# Mutating a minibinder against HigA

The starting design is a 94-residue helical minibinder that rests its third and fourth helices, and the loop between them, against the bacterial addiction module antidote protein HigA. All structures and binding outcomes here are computed, not measured.

Target: MDNIINGMRPIHPGEILREEFLSPMNLSSNALAIELHVPAPRINEIVRERRSITADTALRLARYFGTSAEFWMGLQDDYDLKTCQRKLDETLGRIIPRQ

Starting binder: HKPSKEVLEKKEIILKEFKKLYKKTFSLKQEVLAEYIKDDIEIVYNVAKKYKDLNPKINKAYGFLKRFKKRHKTYDKVTILSLLQANMDMLEKI

This is the structural model for those sequences.
């Protein structure tokens, strides 16, 4: 089953930060916050998937990890669209597409 | 410090395989993605593994691919493409 169904869940960019960056580097959220010059709660809440990545944070992450800022913003945008789609599904169905 | 000719040659070999994986991923529907790219991921992984000690960025790509063999099943198409692109961009900087 899991080999057939792939990635249907919304993925918070905090999961990517945690699993693909922090964990492999053995880098804590607190240590990252120090390096980024931001308050620790900002990074801790992103990693816990309770806070969105803003442009400000995306630029700091991009500088520190060597990604583009667009990498982080793109992950956030995709998450926001998918979660908002789930919340708005019935409402969107009542909007008539313009021909 | 400028990379050696060998590092640049192996970087290009690895990038070529990443680009093939990216193109295949882009062409596939979400529902079949995890199973259909499994062997392609293994190919890129083995190439990166072979040269993992030549350069820190190649080593980082190898580490990503090692985790990705298992984790790609948990990611959607957008996330997979984004992660592949980030690794290609990192290798281009060599």
């Amino acid at each position: 089953m899991d080999n057939i169904i792939n990635g249907m869940r919304p993925i918070h960019p905090g999961e990517i930060l945690r699993e693909e960056f922090l964990s492999p580097m053995n880098l804590s959220s607190n240590a990252l916050a120090i390096e980024l010059h931001v308050p620790a709660p900002r990074i801790n809440e992103i990693v816990r998937e309770r806070r969105s990545i803003t442009a400000d944070t995306a630029l700091r992450l991009a500088r520190y990890f060597g990604t583009s800022a667009e990498f982080w913003m793109g992950l956030q945008d995709d998450y926001d669209l998918k979660t908002c789609q789930r919340k708005l599904d019935e409402t969107l169905g009542r909007i008539i597409p313009r021909q | 410090h400028k990379p050696s000719k060998e590092v640049l040659e192996k970087k290009e070999i690895i990038l070529k395989e990443f680009k093939k994986l990216y193109k295949k991923t882009f062409s596939l529907k979400q529902e079949v993605l995890a199973e259909y790219i499994k062997d392609d991921i293994e190919i890129v992984y083995n190439v990166a593994k072979k040269y993992k000690d030549l350069n820190p960025k190649i080593n980082k790509a190898y580490g990503f691919l090692k985790r990705f063999k298992k984790r790609h099943k948990t990611y959607d198409k957008v996330t997979i493409l984004s992660l592949l692109q980030a690794n290609m961009d990192m290798l281009e900087k060599i």

On binder helix 3, Arg67 and Arg71 form salt bridges with an acidic patch made of target Glu15, Glu19 and Glu20. The binder's Tyr75 and Thr79 cover target Ile11 and Ile16, while its Ser82, Leu83 and Ala86, on helix 4, gather around target Phe71. Below, residues belong to the binder unless marked as the target's.

## 1. Positions 71, 75 and 83

Changing arginine 71 to tyrosine, tyrosine 75 to arginine and leucine 83 to glutamine makes predicted binding far weaker. No reliable pose emerges. Losing Arg71's salt bridges while making two hydrophobic contacts polar is a plausible cause.

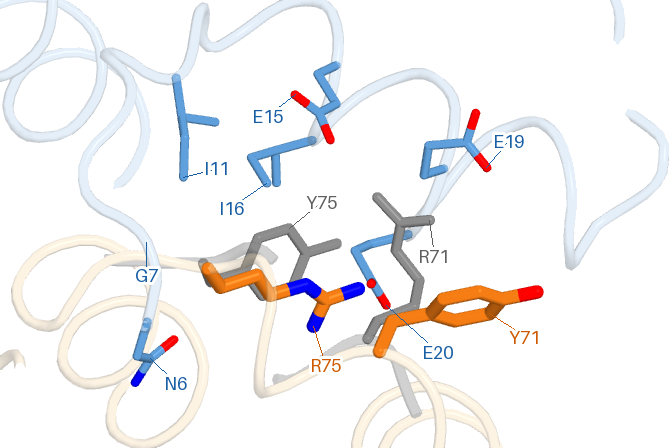
Tyrosine 75 to arginine and arginine 71 to tyrosine, overlaid on the earlier pose, with old side chains gray, new ones orange and target residues, including Ile16 and Glu20, blue. Here and below, any dashes link polar atoms that lie close in one sampled model; the text counts only contacts that most of the models share.

## 2. Positions 30 and 71

With glutamine 30 to glutamate and arginine 71 to lysine, the mutant underperforms in silico. Glu30, on helix 2, gains a hydrogen bond to the backbone of target Gly7. Lys71 still pairs with target Glu19 and Glu20 but loses target Glu15, perhaps because lysine's charged tip is narrower than arginine's.

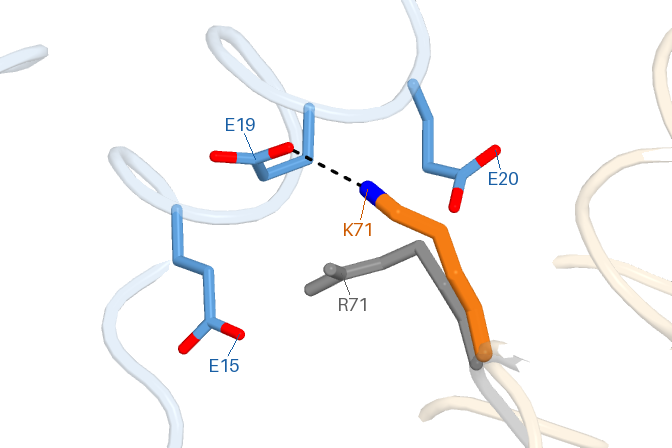
Arginine 71 to lysine beside target Glu15, Glu19 and Glu20.

## 3. Positions 67 and 76

Arginine 67 to phenylalanine with aspartate 76 to arginine greatly weakens predicted binding. The binder's placement becomes uncertain. Neither replacement can keep the original salt bridges, from Arg67 to target Glu20 and from the loop's Asp76 to target Lys82.

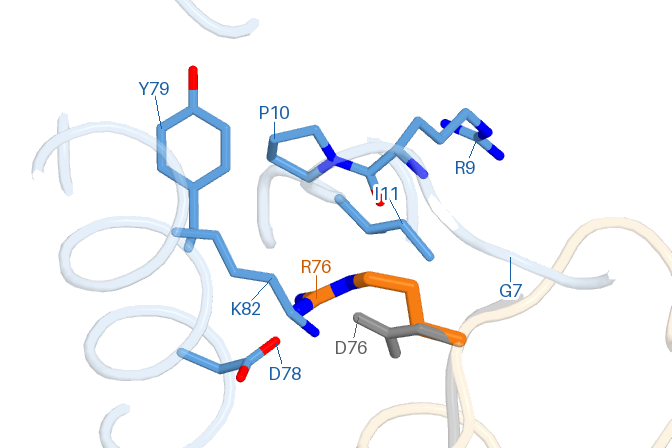
Aspartate 76 to arginine, overlaid near target Asp78 and Lys82.

## 4. Positions 76 and 83

Pairing aspartate 76 to glutamine with leucine 83 to tyrosine underperforms badly in silico. Without a dependable pose, the reasons are guesses: glutamine lacks the charge that paired with target Lys82, and tyrosine may crowd target Phe71.

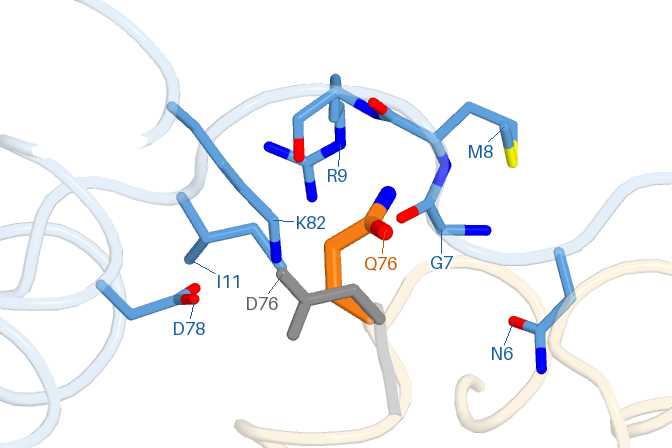
Aspartate 76 to glutamine, overlaid near target Ile11 and Lys82.

## 5. Positions 33 and 76

After leucine 33 to glutamine and aspartate 76 to tyrosine, predicted binding is much weaker, with no convincing arrangement of the complex. The bridge to target Lys82 is again forfeited. Leu33 had no lasting target contact but may support the fold.

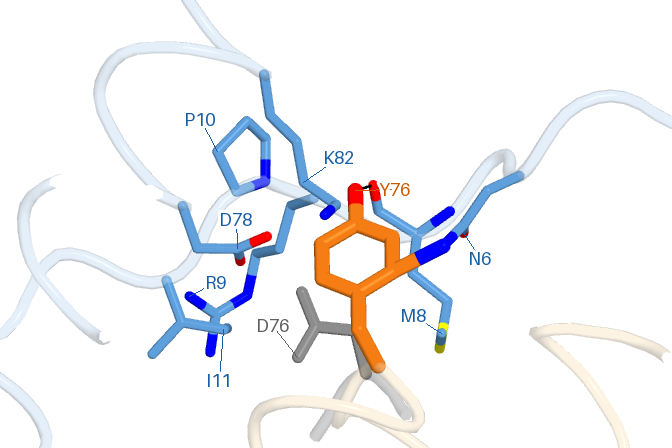
Aspartate 76 to tyrosine near target Ile11, Asp78 and Lys82.

## 6. Positions 34 and 82

Alanine 34 to aspartate plus serine 82 to valine underperforms heavily in silico, leaving the pose unresolved. Ala34 only grazed target Asn6, whereas Ser82 lay against target Phe71. Branched valine might fit poorly there, or aspartate might destabilize helix 2.

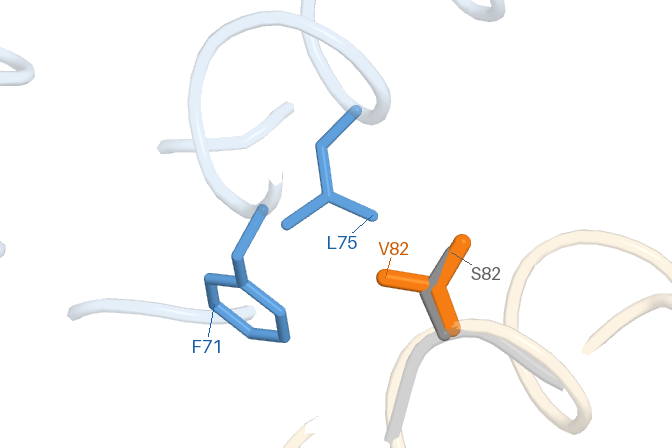
Serine 82 to valine beside target Phe71 and Leu75.

## 7. Positions 30, 71 and 73

This mutant takes glutamine 30 to histidine, arginine 71 to tyrosine and lysine 73 to tyrosine, and predicted binding is far weaker. Neither His30 nor Tyr71 holds a contact. Tyr73 and Val32 settle against the target's N-terminal stretch, apparently a poor trade for Arg71's salt bridges.

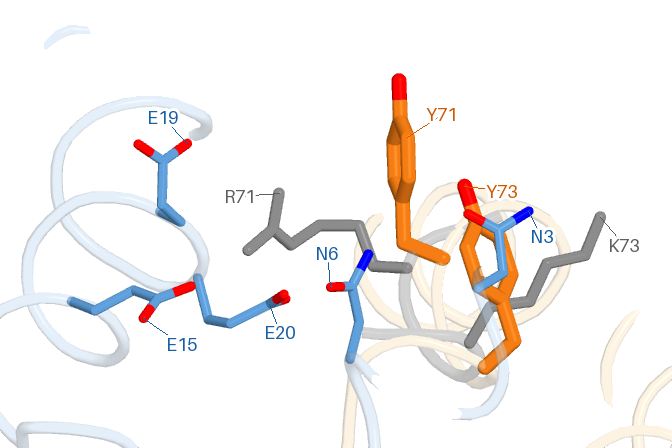
Arginine 71 and lysine 73 to tyrosine, with target Asn3, Glu19 and Glu20.

## 8. Positions 30, 34 and 93

Glutamine 30 to asparagine, alanine 34 to glutamine and lysine 93 to glutamine leave predicted binding about the same, and are not kept. The first two lie at the interface's fringe. Gln93 preserves the hydrogen bond to the backbone of target Gly66, which needs no charge.

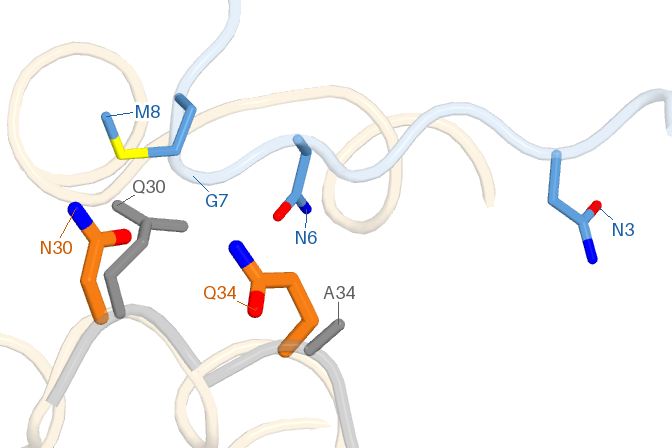
Glutamine 30 to asparagine and alanine 34 to glutamine near target Asn6 and Gly7.

## 9. Positions 75 and 83

Tyrosine 75 to phenylalanine with leucine 83 to glycine sharply weakens predicted binding, and no trustworthy pose remains. Phenylalanine lacks the hydroxyl for hydrogen bonding to target Glu20. Glycine offers target Phe71 no side chain and may loosen helix 4.

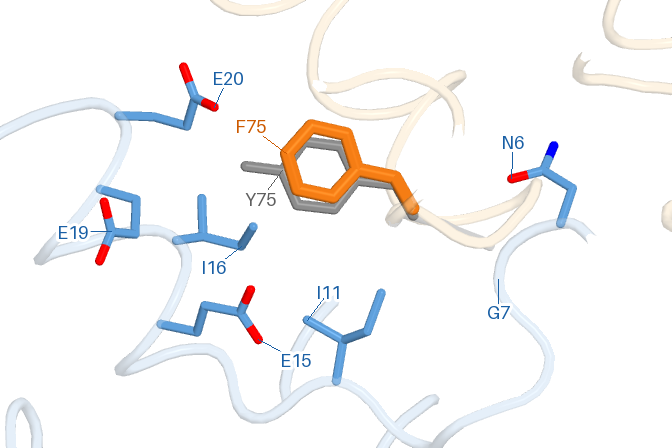
Tyrosine 75 to phenylalanine, overlaid near target Ile11, Ile16 and Glu20.

## 10. Positions 30 and 58

With glutamine 30 to glutamate and isoleucine 58 to leucine, the mutant outperforms the start in silico and becomes the best design so far. Glu30 rests on target Gly7, which Gln30 only brushed. Position 58, on helix 3, stays off the target, while Leu83 gains contact with target Glu20. Either mutation could be responsible.

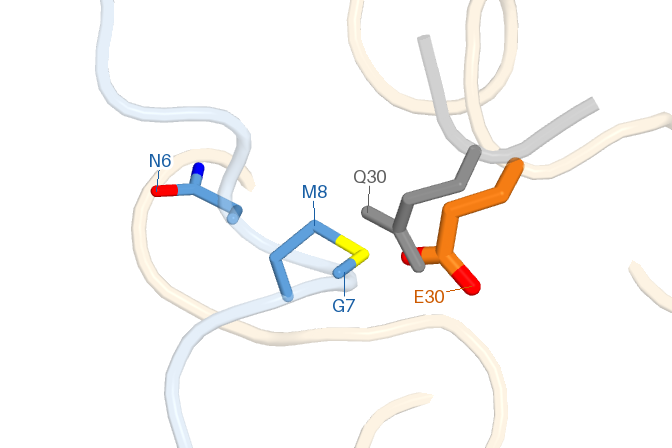
Glutamine 30 to glutamate beside target Asn6, Gly7 and Met8.

## 11. Positions 71 and 82

Arginine 71 to serine with serine 82 to tyrosine underperforms the best design so far in silico. Tyr82 extends its contact beyond target Phe71 to target Gly74 and Leu75. Short, neutral Ser71 loses the salt bridge to target Glu20, which may outweigh the added packing.

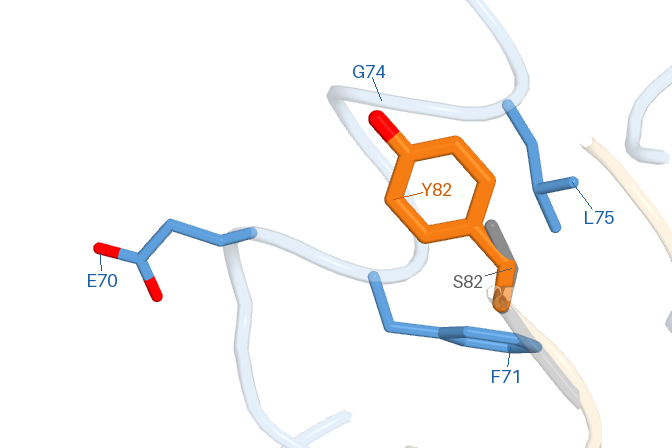
Serine 82 to tyrosine beside target Phe71, Gly74 and Leu75.

## 12. Positions 11, 60 and 69

Lysine 11 to alanine, lysine 60 to phenylalanine and lysine 69 to glutamine strengthen predicted binding, and all are carried forward. Where Lys60 made no stable contact, Phe60 reaches from helix 3 to target Phe21 and Met25. Met90 also meets target Phe21, and packing shifts around Tyr75, Thr79 and Leu83. Covering this hydrophobic patch is the likeliest explanation, since positions 11 and 69 stay off the target, but Phe60 is not tested alone.

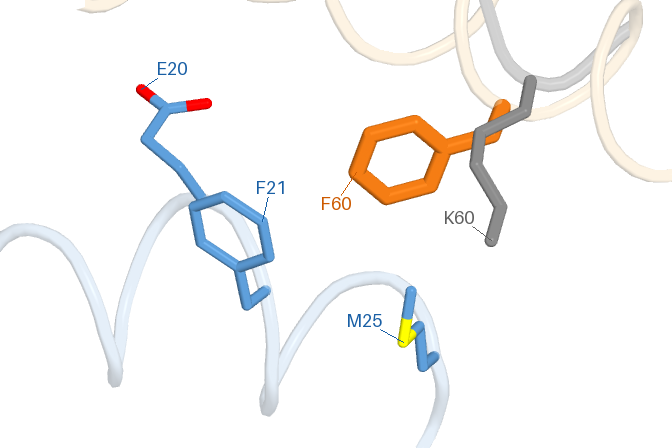
Lysine 60 to phenylalanine beside target Phe21 and Met25.

## 13. Positions 60 and 71

On changing phenylalanine 60 to tyrosine and arginine 71 to tyrosine, predicted binding becomes much weaker. Tyr60 keeps target Met25 but trades target Phe21 for a hydrogen bond to the backbone of target Glu20. Tyr71 loses the salt bridge to that same glutamate, a probable cost.

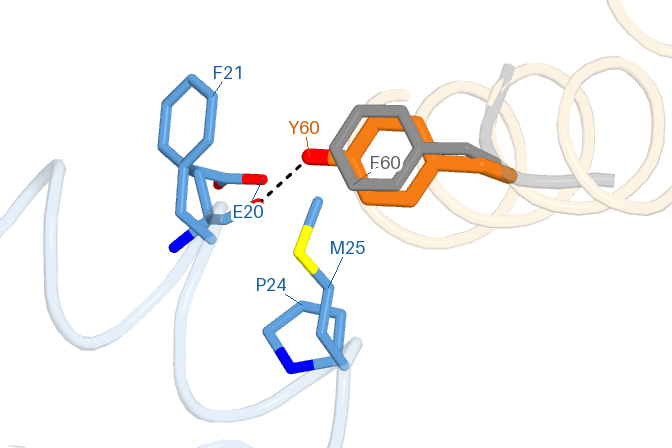
Phenylalanine 60 to tyrosine near target Glu20, Phe21 and Met25.

## 14. Positions 26 and 68

Phenylalanine 26 to lysine with phenylalanine 68 to leucine outperforms in silico, giving a new best design so far. Neither position, on helices 1 and 3, engages the target before or after. Tyr75 and Leu83 regain packing against target Glu20, but the contacts do not reveal how the mutations help.

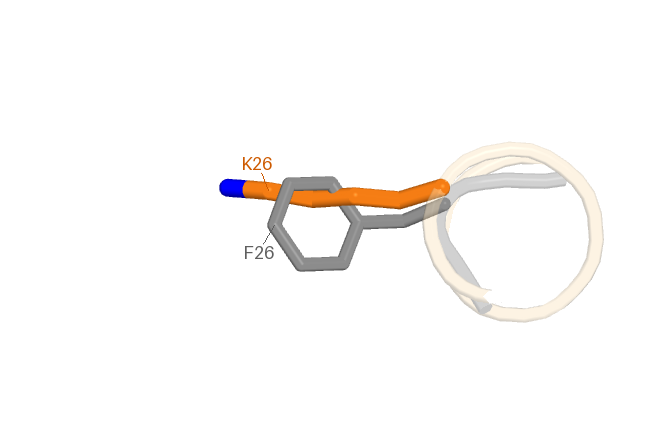
Phenylalanine 26 to lysine, with no target residue close enough to draw.

## 15. Positions 78 and 93

With valine 78 to histidine and lysine 93 to glutamate, predicted binding is essentially unchanged, and neither is adopted. On helix 4, His78 keeps valine's contact with target Asp78 and adds target Gly74 and Leu75. Position 93 touches target Gly66 with either charge, suggesting that charge matters little there.

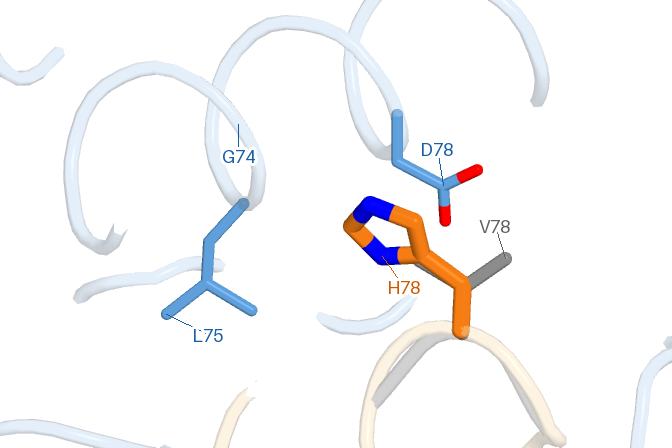
Valine 78 to histidine beside target Gly74, Leu75 and Asp78.

## 16. Positions 60 and 79

Phenylalanine 60 to tyrosine with threonine 79 to methionine performs about equally in silico and is set aside. Tyr60 makes the same trade as in mutant 13. Met79 adds target Leu75 to the two target isoleucines, while Thr74 loses its backbone hydrogen bond to target Arg9 and nearby packing thins. This points to Tyr71 as mutant 13's main liability, unless Met79 compensates here.

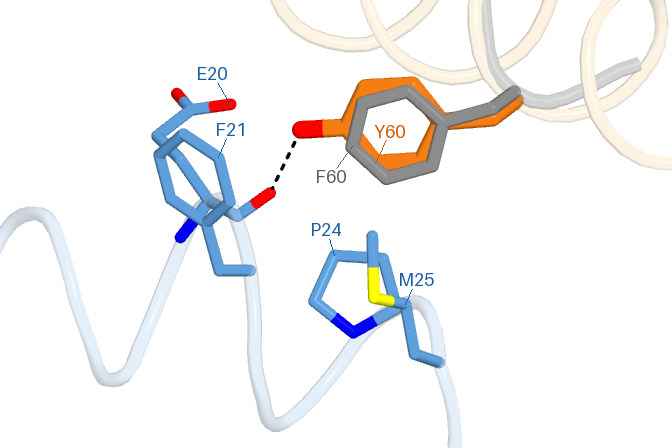
Phenylalanine 60 to tyrosine beside target Glu20, Pro24 and Met25.

## 17. Positions 67, 75 and 90

Arginine 67 to glutamate, tyrosine 75 to alanine and methionine 90 to isoleucine give far weaker predicted binding and no credible pose. Glu67 probably repels target Glu20, and alanine is too small to replace tyrosine over target Ile11 and Ile16. Isoleucine may also miss Met90's contacts with target Phe21, Gly66 and Thr67.

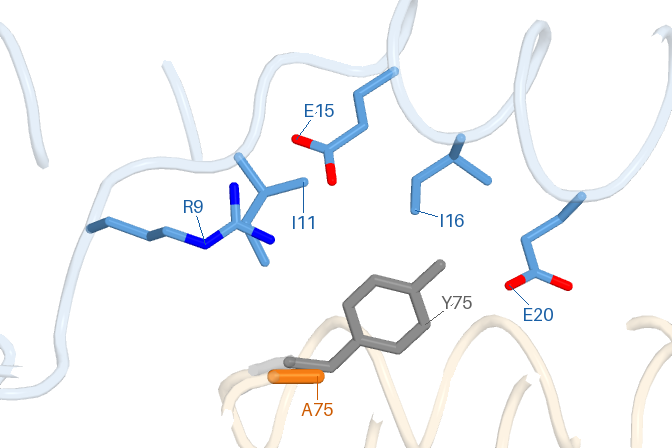
Tyrosine 75 to alanine, overlaid near target Ile11, Ile16 and Glu20.

## 18. Positions 60 and 71

The mutant carrying phenylalanine 60 to aspartate and arginine 71 to asparagine underperforms in silico. Both positions let go of the target. Charged aspartate presumably suits target Phe21 and Met25 poorly, and neutral asparagine cannot form salt bridges with target Glu19 and Glu20.

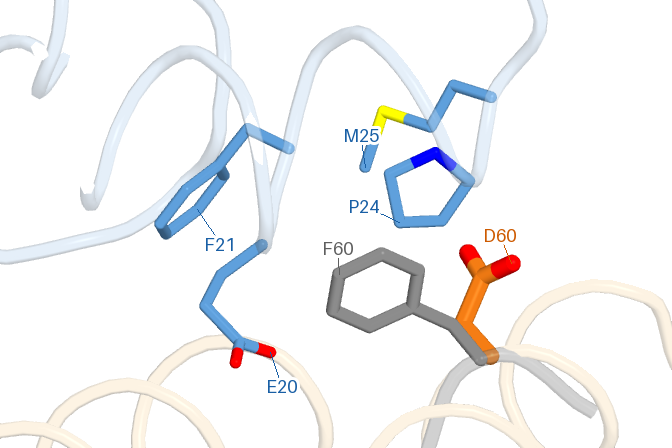
Phenylalanine 60 to aspartate near target Phe21 and Met25.

## 19. Positions 71, 74 and 86

After arginine 71 to leucine, threonine 74 to lysine and alanine 86 to tyrosine, predicted binding is far weaker. Leu71 loses the salt bridges, while Lys74 preserves the backbone hydrogen bond to target Arg9. Tyr86 leaves target Phe71 for target Phe21, Thr67 and the Phe65 backbone. Phe60 loses target Phe21, possibly displaced by the new ring.

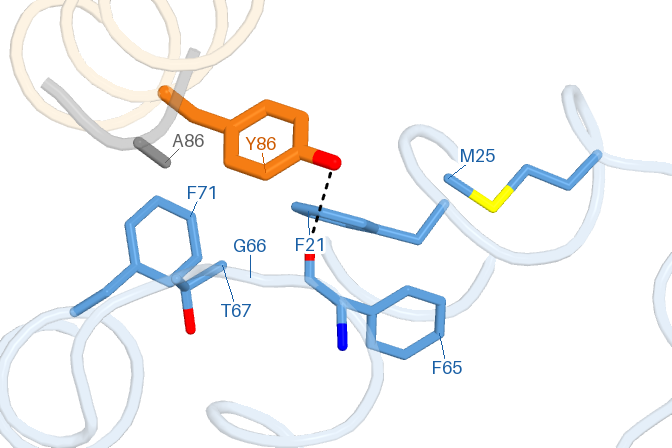
Alanine 86 to tyrosine among target Phe21, Phe65, Thr67 and Phe71.

## What HigA wants from a binder

Mutant 14 is the best overall and far outperforms the start in silico. It carries Ala11, Lys26, Glu30, Leu58, Phe60, Leu68 and Gln69.

Final binder: HKPSKEVLEKAEIILKEFKKLYKKTKSLKEEVLAEYIKDDIEIVYNVAKKYKDLNPKLNFAYGFLKRLQKRHKTYDKVTILSLLQANMDMLEKI

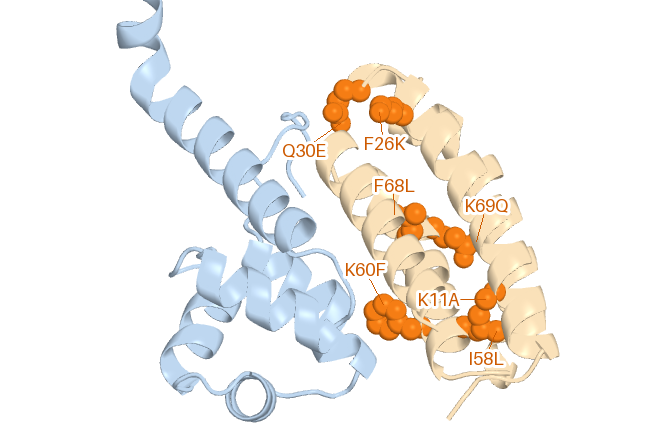
The final complex, with the target pale blue, the binder pale orange and side chains that differ from the start as orange spheres.

Because mutations always come in groups, preferences at single positions are inferences. The predictions favor complementary charges: arginines at 67 and 71 facing the target's glutamates, and aspartate at 76 facing target Lys82. Every mutant replacing one of these underperforms in silico, even with lysine at 71.

They also favor covering the target's hydrophobic patches. That means an aromatic ring at 60 near target Phe21 and Met25, with Met90 alongside, and tyrosine at 75, which spans target Ile11 and Ile16 while hydrogen bonding to target Glu20. Around target Phe71, they favor leucine at 83 flanked by small residues at 82 and 86.

Positions 78, 79 and 93 appear more tolerant, and changes away from the interface can help. The predictions argue against putting acidic residues at 60 or 67, adding bulk around target Phe71, or giving up the central salt bridges for extra contacts elsewhere.